# Designing a minibinder for a Sorangium cellulosum PEGA domain

The target is a PEGA domain-containing protein from Sorangium cellulosum.

Target sequence: MLPEDLPLATGHKVPEGHGMLEVIAGSGDTLFVDGRKVGTGSVKLPLAPKDGAYEIRAKLRDEERVRFALVKAGRLTRLRIAPPWRR

Starting binder: DDDDDDDDELMDEIHRELRELVREYQGGDSDDAENGVSFDGSGDPARARRIFDRLYREAKAEALARRAAS

Co-folded model of the target and the binder:
């Protein structure tokens, strides 16, 4: 038996078999996950784990930053995407 | 029949193996991800996806082999 693996700071609901992805980017960034717009600035959304990576894009003007990340069921994965001037 | 815990353990092992493989590939740890593994694809996203997918498959194969051996 393992201790609780997901640090929940709130009473946030996560569907069974899903993890949470939090993407923290700049306030002007438009955020995409697997090509679908999910918000701006920062987002926190439940995602089902898949056999492979999610593609996360942060778009600001003509700049895109791309990350590939795994999501694990029952875990919060926090991804920070620095603005282009900080890299 | 409580094999749900085994699936969580497999995912933990995959994440551990993948984190090590990504660290070796990048030449260091990334501070981009907390409680997870991430890989920078900003320069050449198509190539980076292929690399990360390969490392993921290697990590998964290693994790499965460890479970079969134990």
């Amino acid at each position: 038996m393992l201790p609780e693996d997901l640090p929940l700071a709130t009473g946030h609901k996560v569907p069974e078999g899903h993890g949470m992805l939090e993407v923290i980017a700049g306030s002007g960034d438009t955020l995409f996950v697997d090509g679908r717009k999910v918000g701006t600035g920062s987002v926190k959304l439940p995602l089902a784990p898949k056999d492979g990576a999610y593609e996360i894009r942060a778009k600001l003007r003509d700049e895109e930053r791309v990350r590939f990340a795994l999501v694990k069921a029952g875990r919060l994965t926090r991804l920070r995407i620095a603005p282009p001037w900080r890299r | 029949d409580d094999d749900d815990d085994d699936d969580d353990e497999l995912m933990d092992e995959i994440h551990r193996e993948l984190r090590e493989l990504v660290r070796e590939y990048q030449g260091g740890d990334s501070d981009d991800a907390e409680n997870g593994v991430s890989f920078d694809g900003s320069g050449d996203p198509a190539r980076a996806r292929r690399i990360f997918d390969r490392l993921y498959r290697e990590a998964k194969a290693e994790a499965l082999a460890r479970r079969a051996a134990s």

All structures here are computed, and every effect on binding is a prediction drawn from them, not a measurement.

## 1. A48G

The binder's Ala48, in its third helix, rests against target Phe68. Is A48G likely to gain or lose affinity relative to the baseline, the best design so far?

Likely neither, so the starting design remains the baseline. Glycine only grazes Phe68, and binder Asn35 loses a hydrogen bond to target Leu76's backbone. The alanine's methyl group seems dispensable.

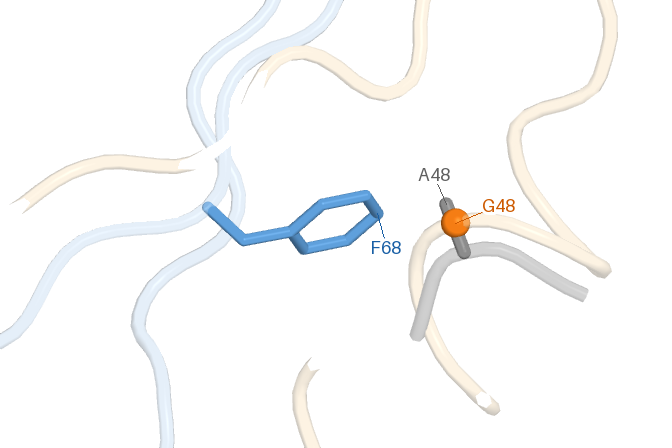
A48G beside target Phe68, with the old side chain gray, the new one orange and target residues blue. Each close-up shows one of several predicted models, with close polar atoms joined by dashes; the text goes by what most predictions agree on, which may be fewer bonds.

## 2. S38A

Ser38, on the binder's strand, lightly touches target Phe68, Ala69 and Leu79. How does S38A fare in the prediction?

About equally, and it is not kept. Alanine makes the same light contacts, suggesting that the hydroxyl adds little among these nonpolar neighbors.

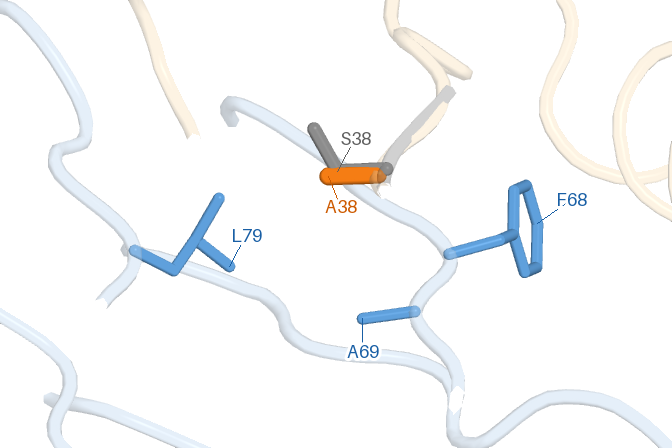
S38A with target Phe68, Ala69 and Leu79.

## 3. A33G, G36H, G41L

In the binder's loops, Ala33 brushes target Arg78 and Leu79, Gly36 brushes target Thr77, and Gly41 pairs its backbone with target Val66. Is this candidate's predicted binding stronger or weaker?

Weaker, with no reliable bound structure predicted. The glycines flanking the binder's strand may lack room for large side chains, though no single change can be blamed.

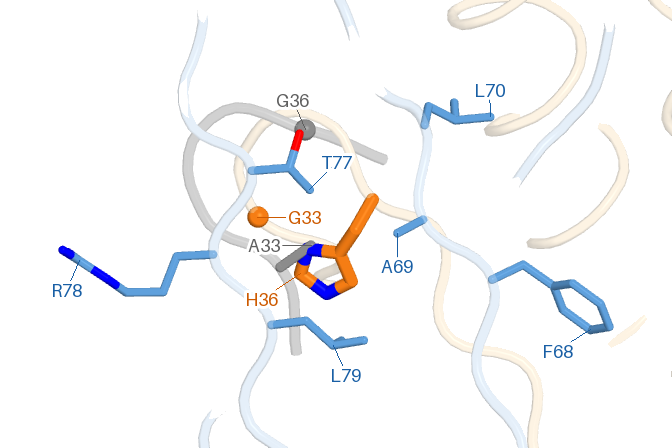
G36H and A33G near target Phe68 to Leu70 and Thr77 to Leu79.

## 4. D5L

Asp5, in the binder's first helix, has no lasting contact with the target. Is D5L expected to keep, gain or lose binding?

It is likely to gain binding, and becomes the baseline. Leucine settles against target Lys50 and Asp51. It probably covers the nonpolar parts of this loop, where aspartate would bring a like charge toward Asp51.

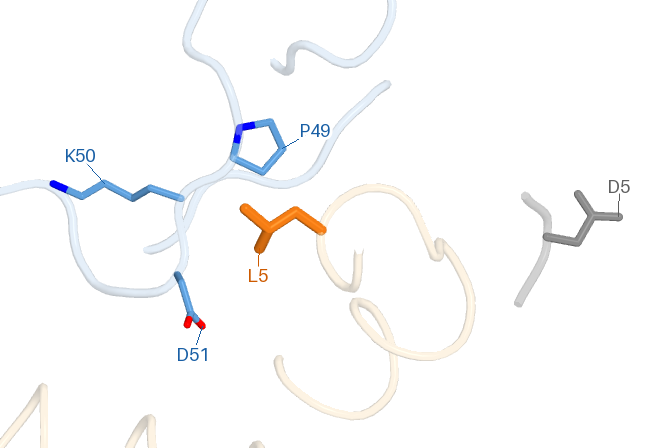
D5L by target Pro49, Lys50 and Asp51, with the old binder laid onto the new pose.

## 5. D32E

The binder's loop residue Asp32 forms a salt bridge with target Arg67 and a backbone hydrogen bond with target Arg80. Is D32E likely to gain or lose affinity?

Affinity probably holds, and the baseline stays. Glutamate keeps both interactions, so either acid appears able to reach Arg67.

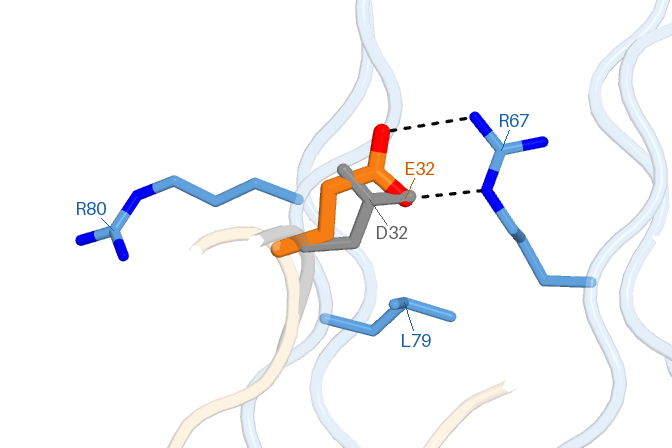
D32E with target Arg67, Leu79 and Arg80.

## 6. H15F, D32N, A48I

His15, in the binder's second helix, lies against target Leu70 and Lys72. Binder Asp32 pairs with target Arg67, and binder Ala48 meets target Phe68. How is this candidate predicted to fare?

Worse. Phenylalanine additionally reaches target Val71 and Arg75, and isoleucine still meets Phe68, but neutral asparagine forfeits the salt bridge. Binder Ser42 also loses hydrogen bonds to target Val66 and Arg67. These losses may outweigh the added packing.

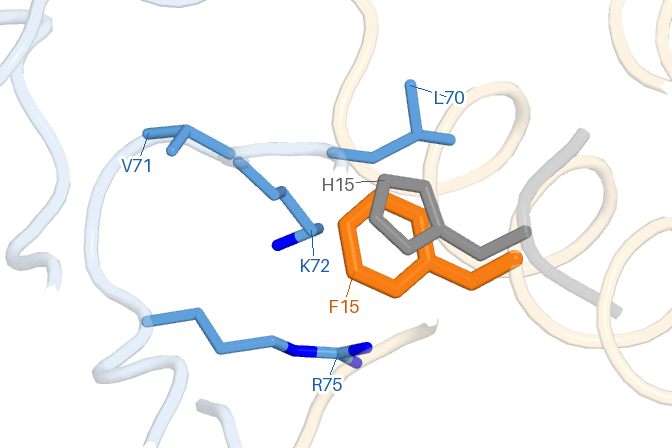
H15F with target Leu70, Val71, Lys72 and Arg75.

## 7. D32E, P45I, R49P

Binder Asp32 pairs with target Arg67. In the binder's third helix, Pro45 sits on target Val66, and Arg49 lies on target Phe68 near target Lys50. Is predicted binding stronger or weaker after these changes?

Much weaker, and the modelled binder finds no dependable position. D32E is harmless alone, which points to the other two changes. Proline at 49 probably disrupts the helix, and replacing Pro45 may unsettle its start.

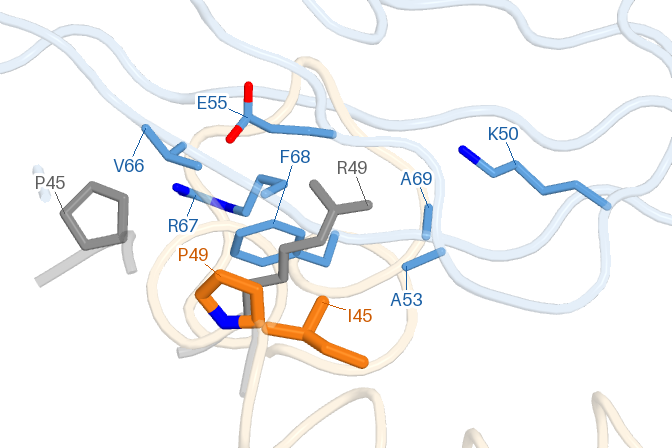
R49P and P45I near target Lys50, Val66 and Phe68, with the candidate laid onto the baseline's pose.

## 8. D32E, G36S, D53A

Binder Asp32 bridges to target Arg67, binder Gly36 grazes target Thr77, and Asp53 in the binder's third helix grazes target Ala53. Is this candidate expected to keep, gain or lose binding?

It is likely to lose binding. Serine hydrogen-bonds to target Leu70's backbone and leans on Thr77, but the new alanine makes no stable contact. Binder Glu32 misses Arg67, and binder Phe52 leaves Leu70. G36S or D53A may shift the fit.

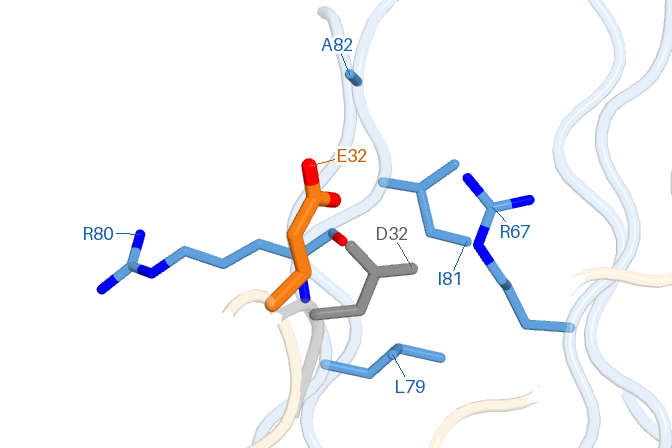
D32E with target Arg67 and Leu79 to Ala82.

## 9. H15V

The binder's His15 contacts target Leu70 and Lys72. Is H15V likely to gain or lose affinity?

Likely neither, so the baseline stands. Valine retains only Lys72, while binder Val37 now packs against Leu70, perhaps compensating for the missing ring.

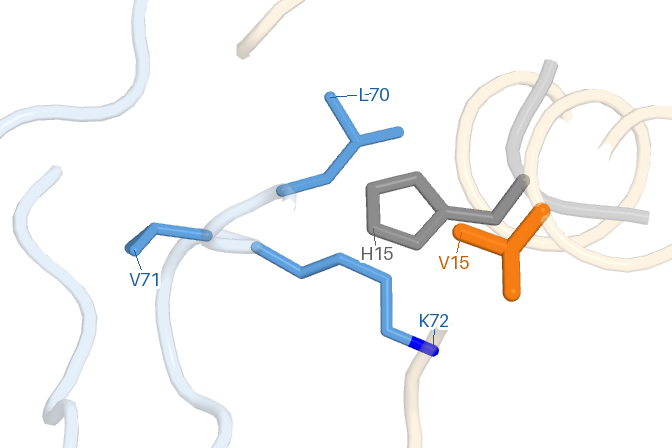
H15V with target Leu70, Val71 and Lys72.

## 10. H15V, S38A, A48G

Binder His15 rests on target Leu70 and Lys72, binder Ser38 skims target Phe68, Ala69 and Leu79, and binder Ala48 rests on Phe68. How do these changes together fare in the prediction?

Better, and all three enter the baseline. The smaller residues touch the target only lightly, binder Asp8 gains a salt bridge with Lys72, and binder Arg49 no longer crowds the like-charged target Lys50. None of these changes helps alone, but together they may let the binder seat more comfortably.

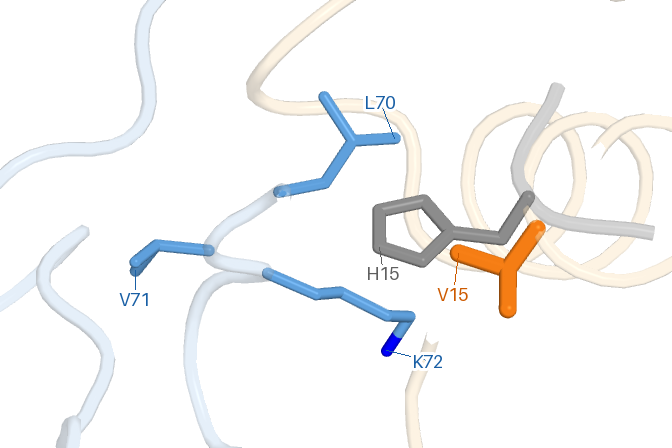
H15V, as part of this combination, with target Leu70, Val71 and Lys72.

## 11. D32E

In the current baseline, binder Asp32 keeps its salt bridge with target Arg67 but lacks the backbone bond to target Arg80. Does D32E make predicted binding stronger or weaker?

Neither, and it is not adopted. Glutamate holds Arg67 and restores the Arg80 bond, while binder Asn35 adds a hydrogen bond to target Thr77. Extra contacts evidently do not guarantee a predicted gain.

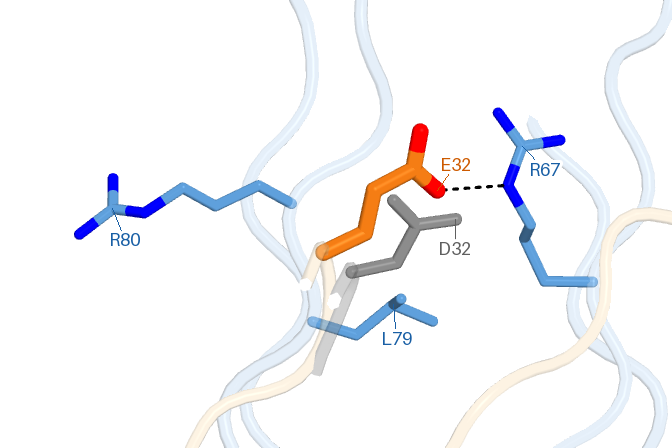
D32E with target Arg67, Leu79 and Arg80.

## 12. D1S, D32E, D53N

The binder's terminal Asp1 has no regular target partner, its Asp32 pairs with target Arg67, and its Asp53 just reaches target Ala53. Is this candidate expected to keep, gain or lose binding?

It is likely to gain binding, and all three changes are carried forward. Serine stays unengaged, and glutamate bonds with target Arg67 and Arg80. Asparagine hydrogen-bonds to Ala53's backbone, and binder Arg49 gains a salt bridge with target Asp34, although it nears target Lys50 again. An amide can donate a hydrogen bond where a carboxylate cannot, so D53N is a plausible contributor, but it is never tested alone.

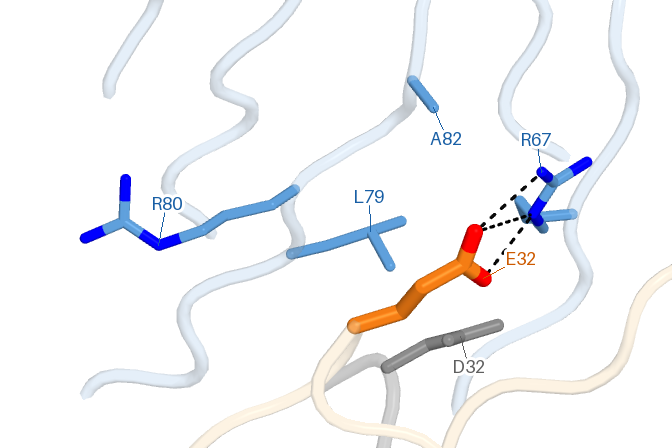
D32E with target Arg67, Leu79, Arg80 and Ala82.

## 13. E32D, A38L, F52W

Binder Glu32 bonds with target Arg67 and Arg80, and binder Ala38 skims target Phe68, Ala69 and Leu79. Phe52, in the binder's third helix, covers target Ala53, Phe68 and Ala69. Is this candidate likely to gain or lose affinity?

It is likely to lose a great deal. Leucine presses on Arg67 and Leu79, and tryptophan extends to target Leu70, which binder Leu18 no longer contacts. Salt bridges to target Arg67 (from position 32), Lys72 (from binder Asp8) and Asp34 (from binder Arg49) disappear. The added bulk may wedge the surfaces apart.

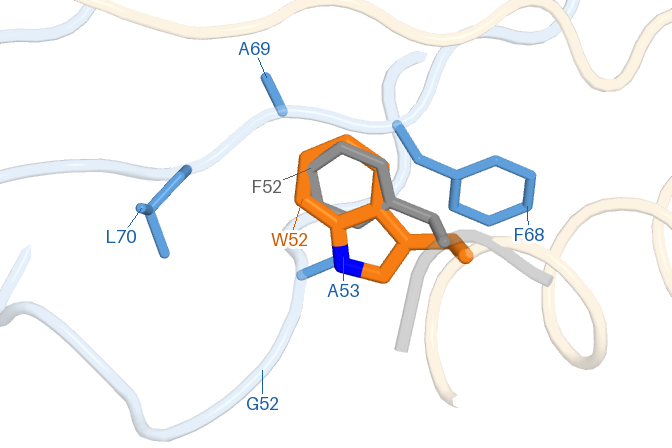
F52W with target Gly52, Ala53, Phe68, Ala69 and Leu70.

## 14. V15H, A38S, G48A

Binder Val15 grazes target Leu70, binder Ala38 grazes target Phe68, Ala69 and Leu79, and binder Gly48 grazes Phe68. How is restoring the original residues predicted to fare?

Worse. Histidine again meets target Leu70 and Lys72, alanine meets Phe68, and serine touches lightly. However, binder Ser42 loses its backbone pairing with target Val66, and binder Arg49 loses target Asp34. This supports a collective benefit from the smaller residues.

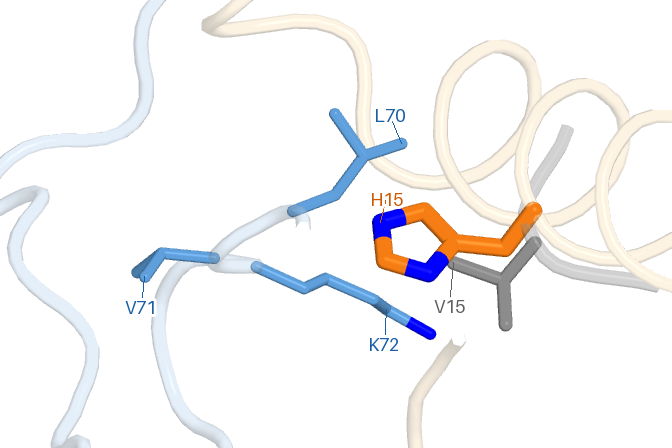
V15H with target Leu70, Val71 and Lys72.

## 15. V37L, R49K, R57E

Val37, on the binder's strand, skims target Phe68 to Leu70. Binder Arg49 rests on Phe68 and bridges to target Asp34 and Glu55, while Arg57, further along the same helix, has no steady partner. Is this candidate's predicted binding stronger or weaker?

Far weaker. Leucine adds no contact, lysine keeps Phe68 but loses both salt bridges, and glutamate sits near the like-charged target Asp51. Binder Leu5 also leaves target Lys50, and binder Ser42 loses backbone pairing with target Val66. Poorer charge matching is a likely cause, though the changes are not separated.

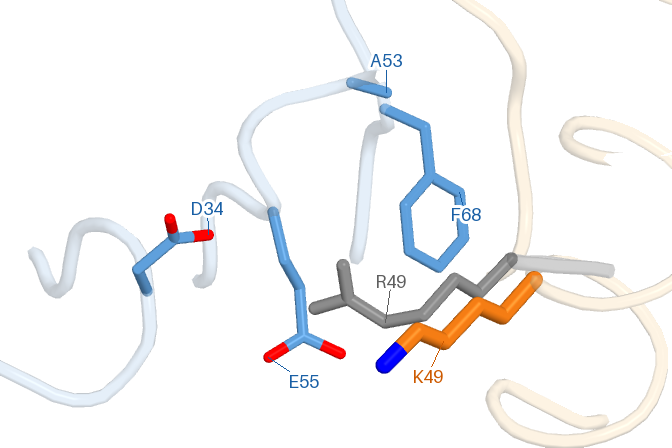
R49K with target Asp34, Ala53, Glu55 and Phe68.

## 16. M11Q, E34W, D40W

Met11, in the binder's second helix, lies against target Lys72. The binder's loop residue Glu34 holds target Arg78 through backbone and charge, and its strand residue Asp40 bridges to target Arg67. Is this candidate expected to keep, gain or lose binding?

It is likely to lose binding heavily, and no trustworthy complex emerges. Replacing two arginine partners with bulky, uncharged rings is the probable cause, though M11Q may contribute.

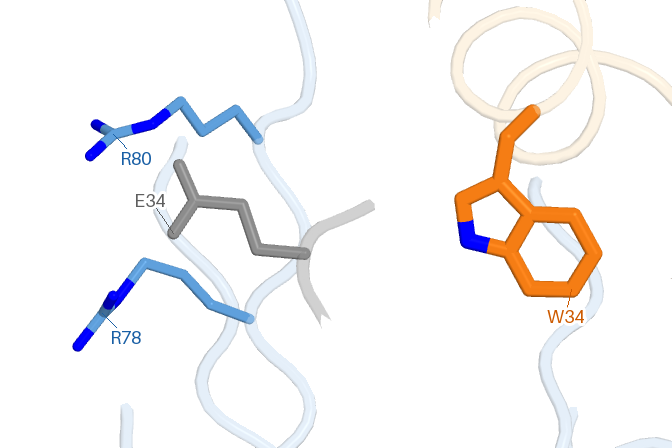
E34W near target Arg78 and Arg80, with the candidate laid onto the baseline's pose.

## 17. E32A, A33G, N53R

Binder Glu32 holds target Arg67 and Arg80, binder Ala33 brushes target Arg78 and Leu79, and binder Asn53 bonds to target Ala53's backbone. Is this candidate likely to gain or lose affinity?

It is likely to lose affinity. The new alanine and glycine make only glancing contacts, including with target Glu4, and arginine finds no steady partner. Binder Glu34 loses its backbone bond to Arg78, and binder Asp12 its bridge to target Arg75. The loop probably slips once it is less anchored and more flexible.

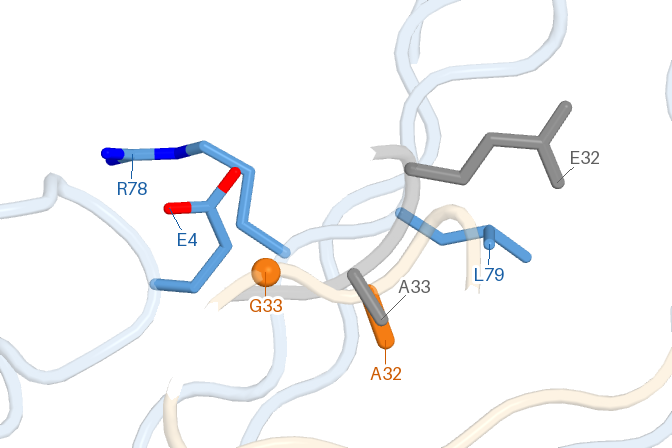
E32A and A33G by target Glu4, Arg78 and Leu79, with the old binder laid onto the new pose.

## 18. N53P

The binder's Asn53 hydrogen-bonds to target Ala53's backbone. How does N53P fare in the prediction?

Far worse, with no convincing bound arrangement. Proline cannot donate that bond, and probably distorts the helix carrying the binder's Phe52 and Tyr56 contacts.

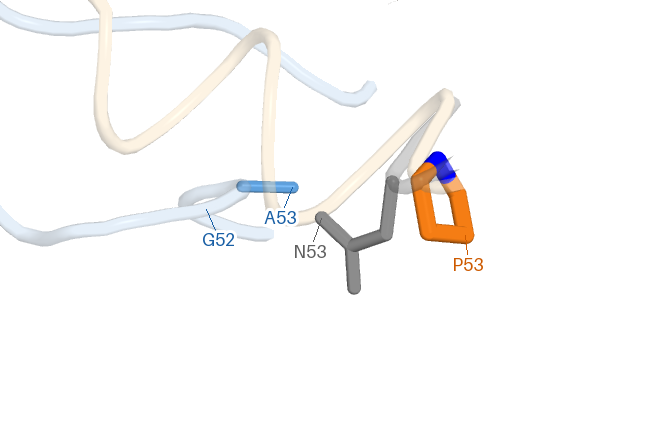
N53P near target Gly52 and Ala53, with the candidate laid onto the baseline's pose.

## What this target wants

Candidate 12 is the best overall, carrying D1S, D5L, H15V, D32E, S38A, A48G and D53N. It is predicted to bind far better than the start, with a confidently modelled interface.

Final binder: SDDDLDDDELMDEIVRELRELVREYQGGDSDEAENGVAFDGSGDPARGRRIFNRLYREAKAEALARRAAS

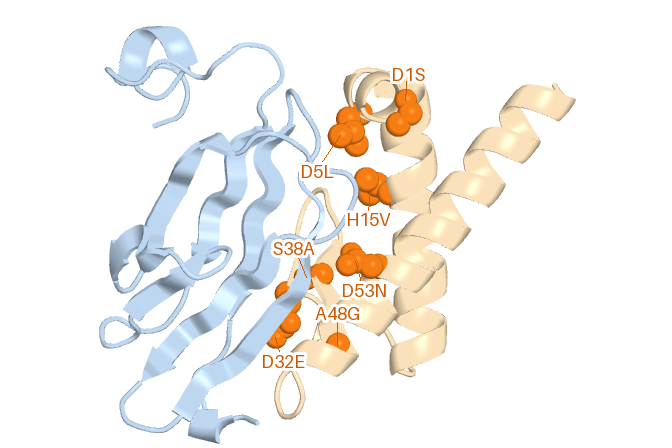
The final complex, with the target pale blue, the binder pale orange and side chains that differ from the start as orange spheres.

The predictions favor backbone pairing from binder Phe39, Gly41 and Ser42 to target Phe68 and Val66, and from binder positions 32 and 34 to target Arg80 and Arg78. They also favor matched charges: binder acids at 32 and 40 for target Arg67, at 34 for Arg78, and at 8 and 12 for the Lys72 and Arg75 patch. Binder Arg49 suits target Asp34 and Glu55, and binder Lys60 suits target Asp51.

The clearest single predicted gain is leucine at binder position 5, against the target's Pro49 to Asp51 loop. Binder Leu18, Pro45, Phe52 and Tyr56 cover the target's nonpolar Val66, Phe68 and Leu70 face. Small residues at binder positions 15, 38 and 48 are favored as a set, and asparagine appears to suit 53.

The predictions argue against proline inside the third helix. Less certainly, because these changes come in groups, they disfavor bulk at binder positions 36, 38 and 41, tryptophan at 52, an acid at 57, and removing the partners of the target's arginines.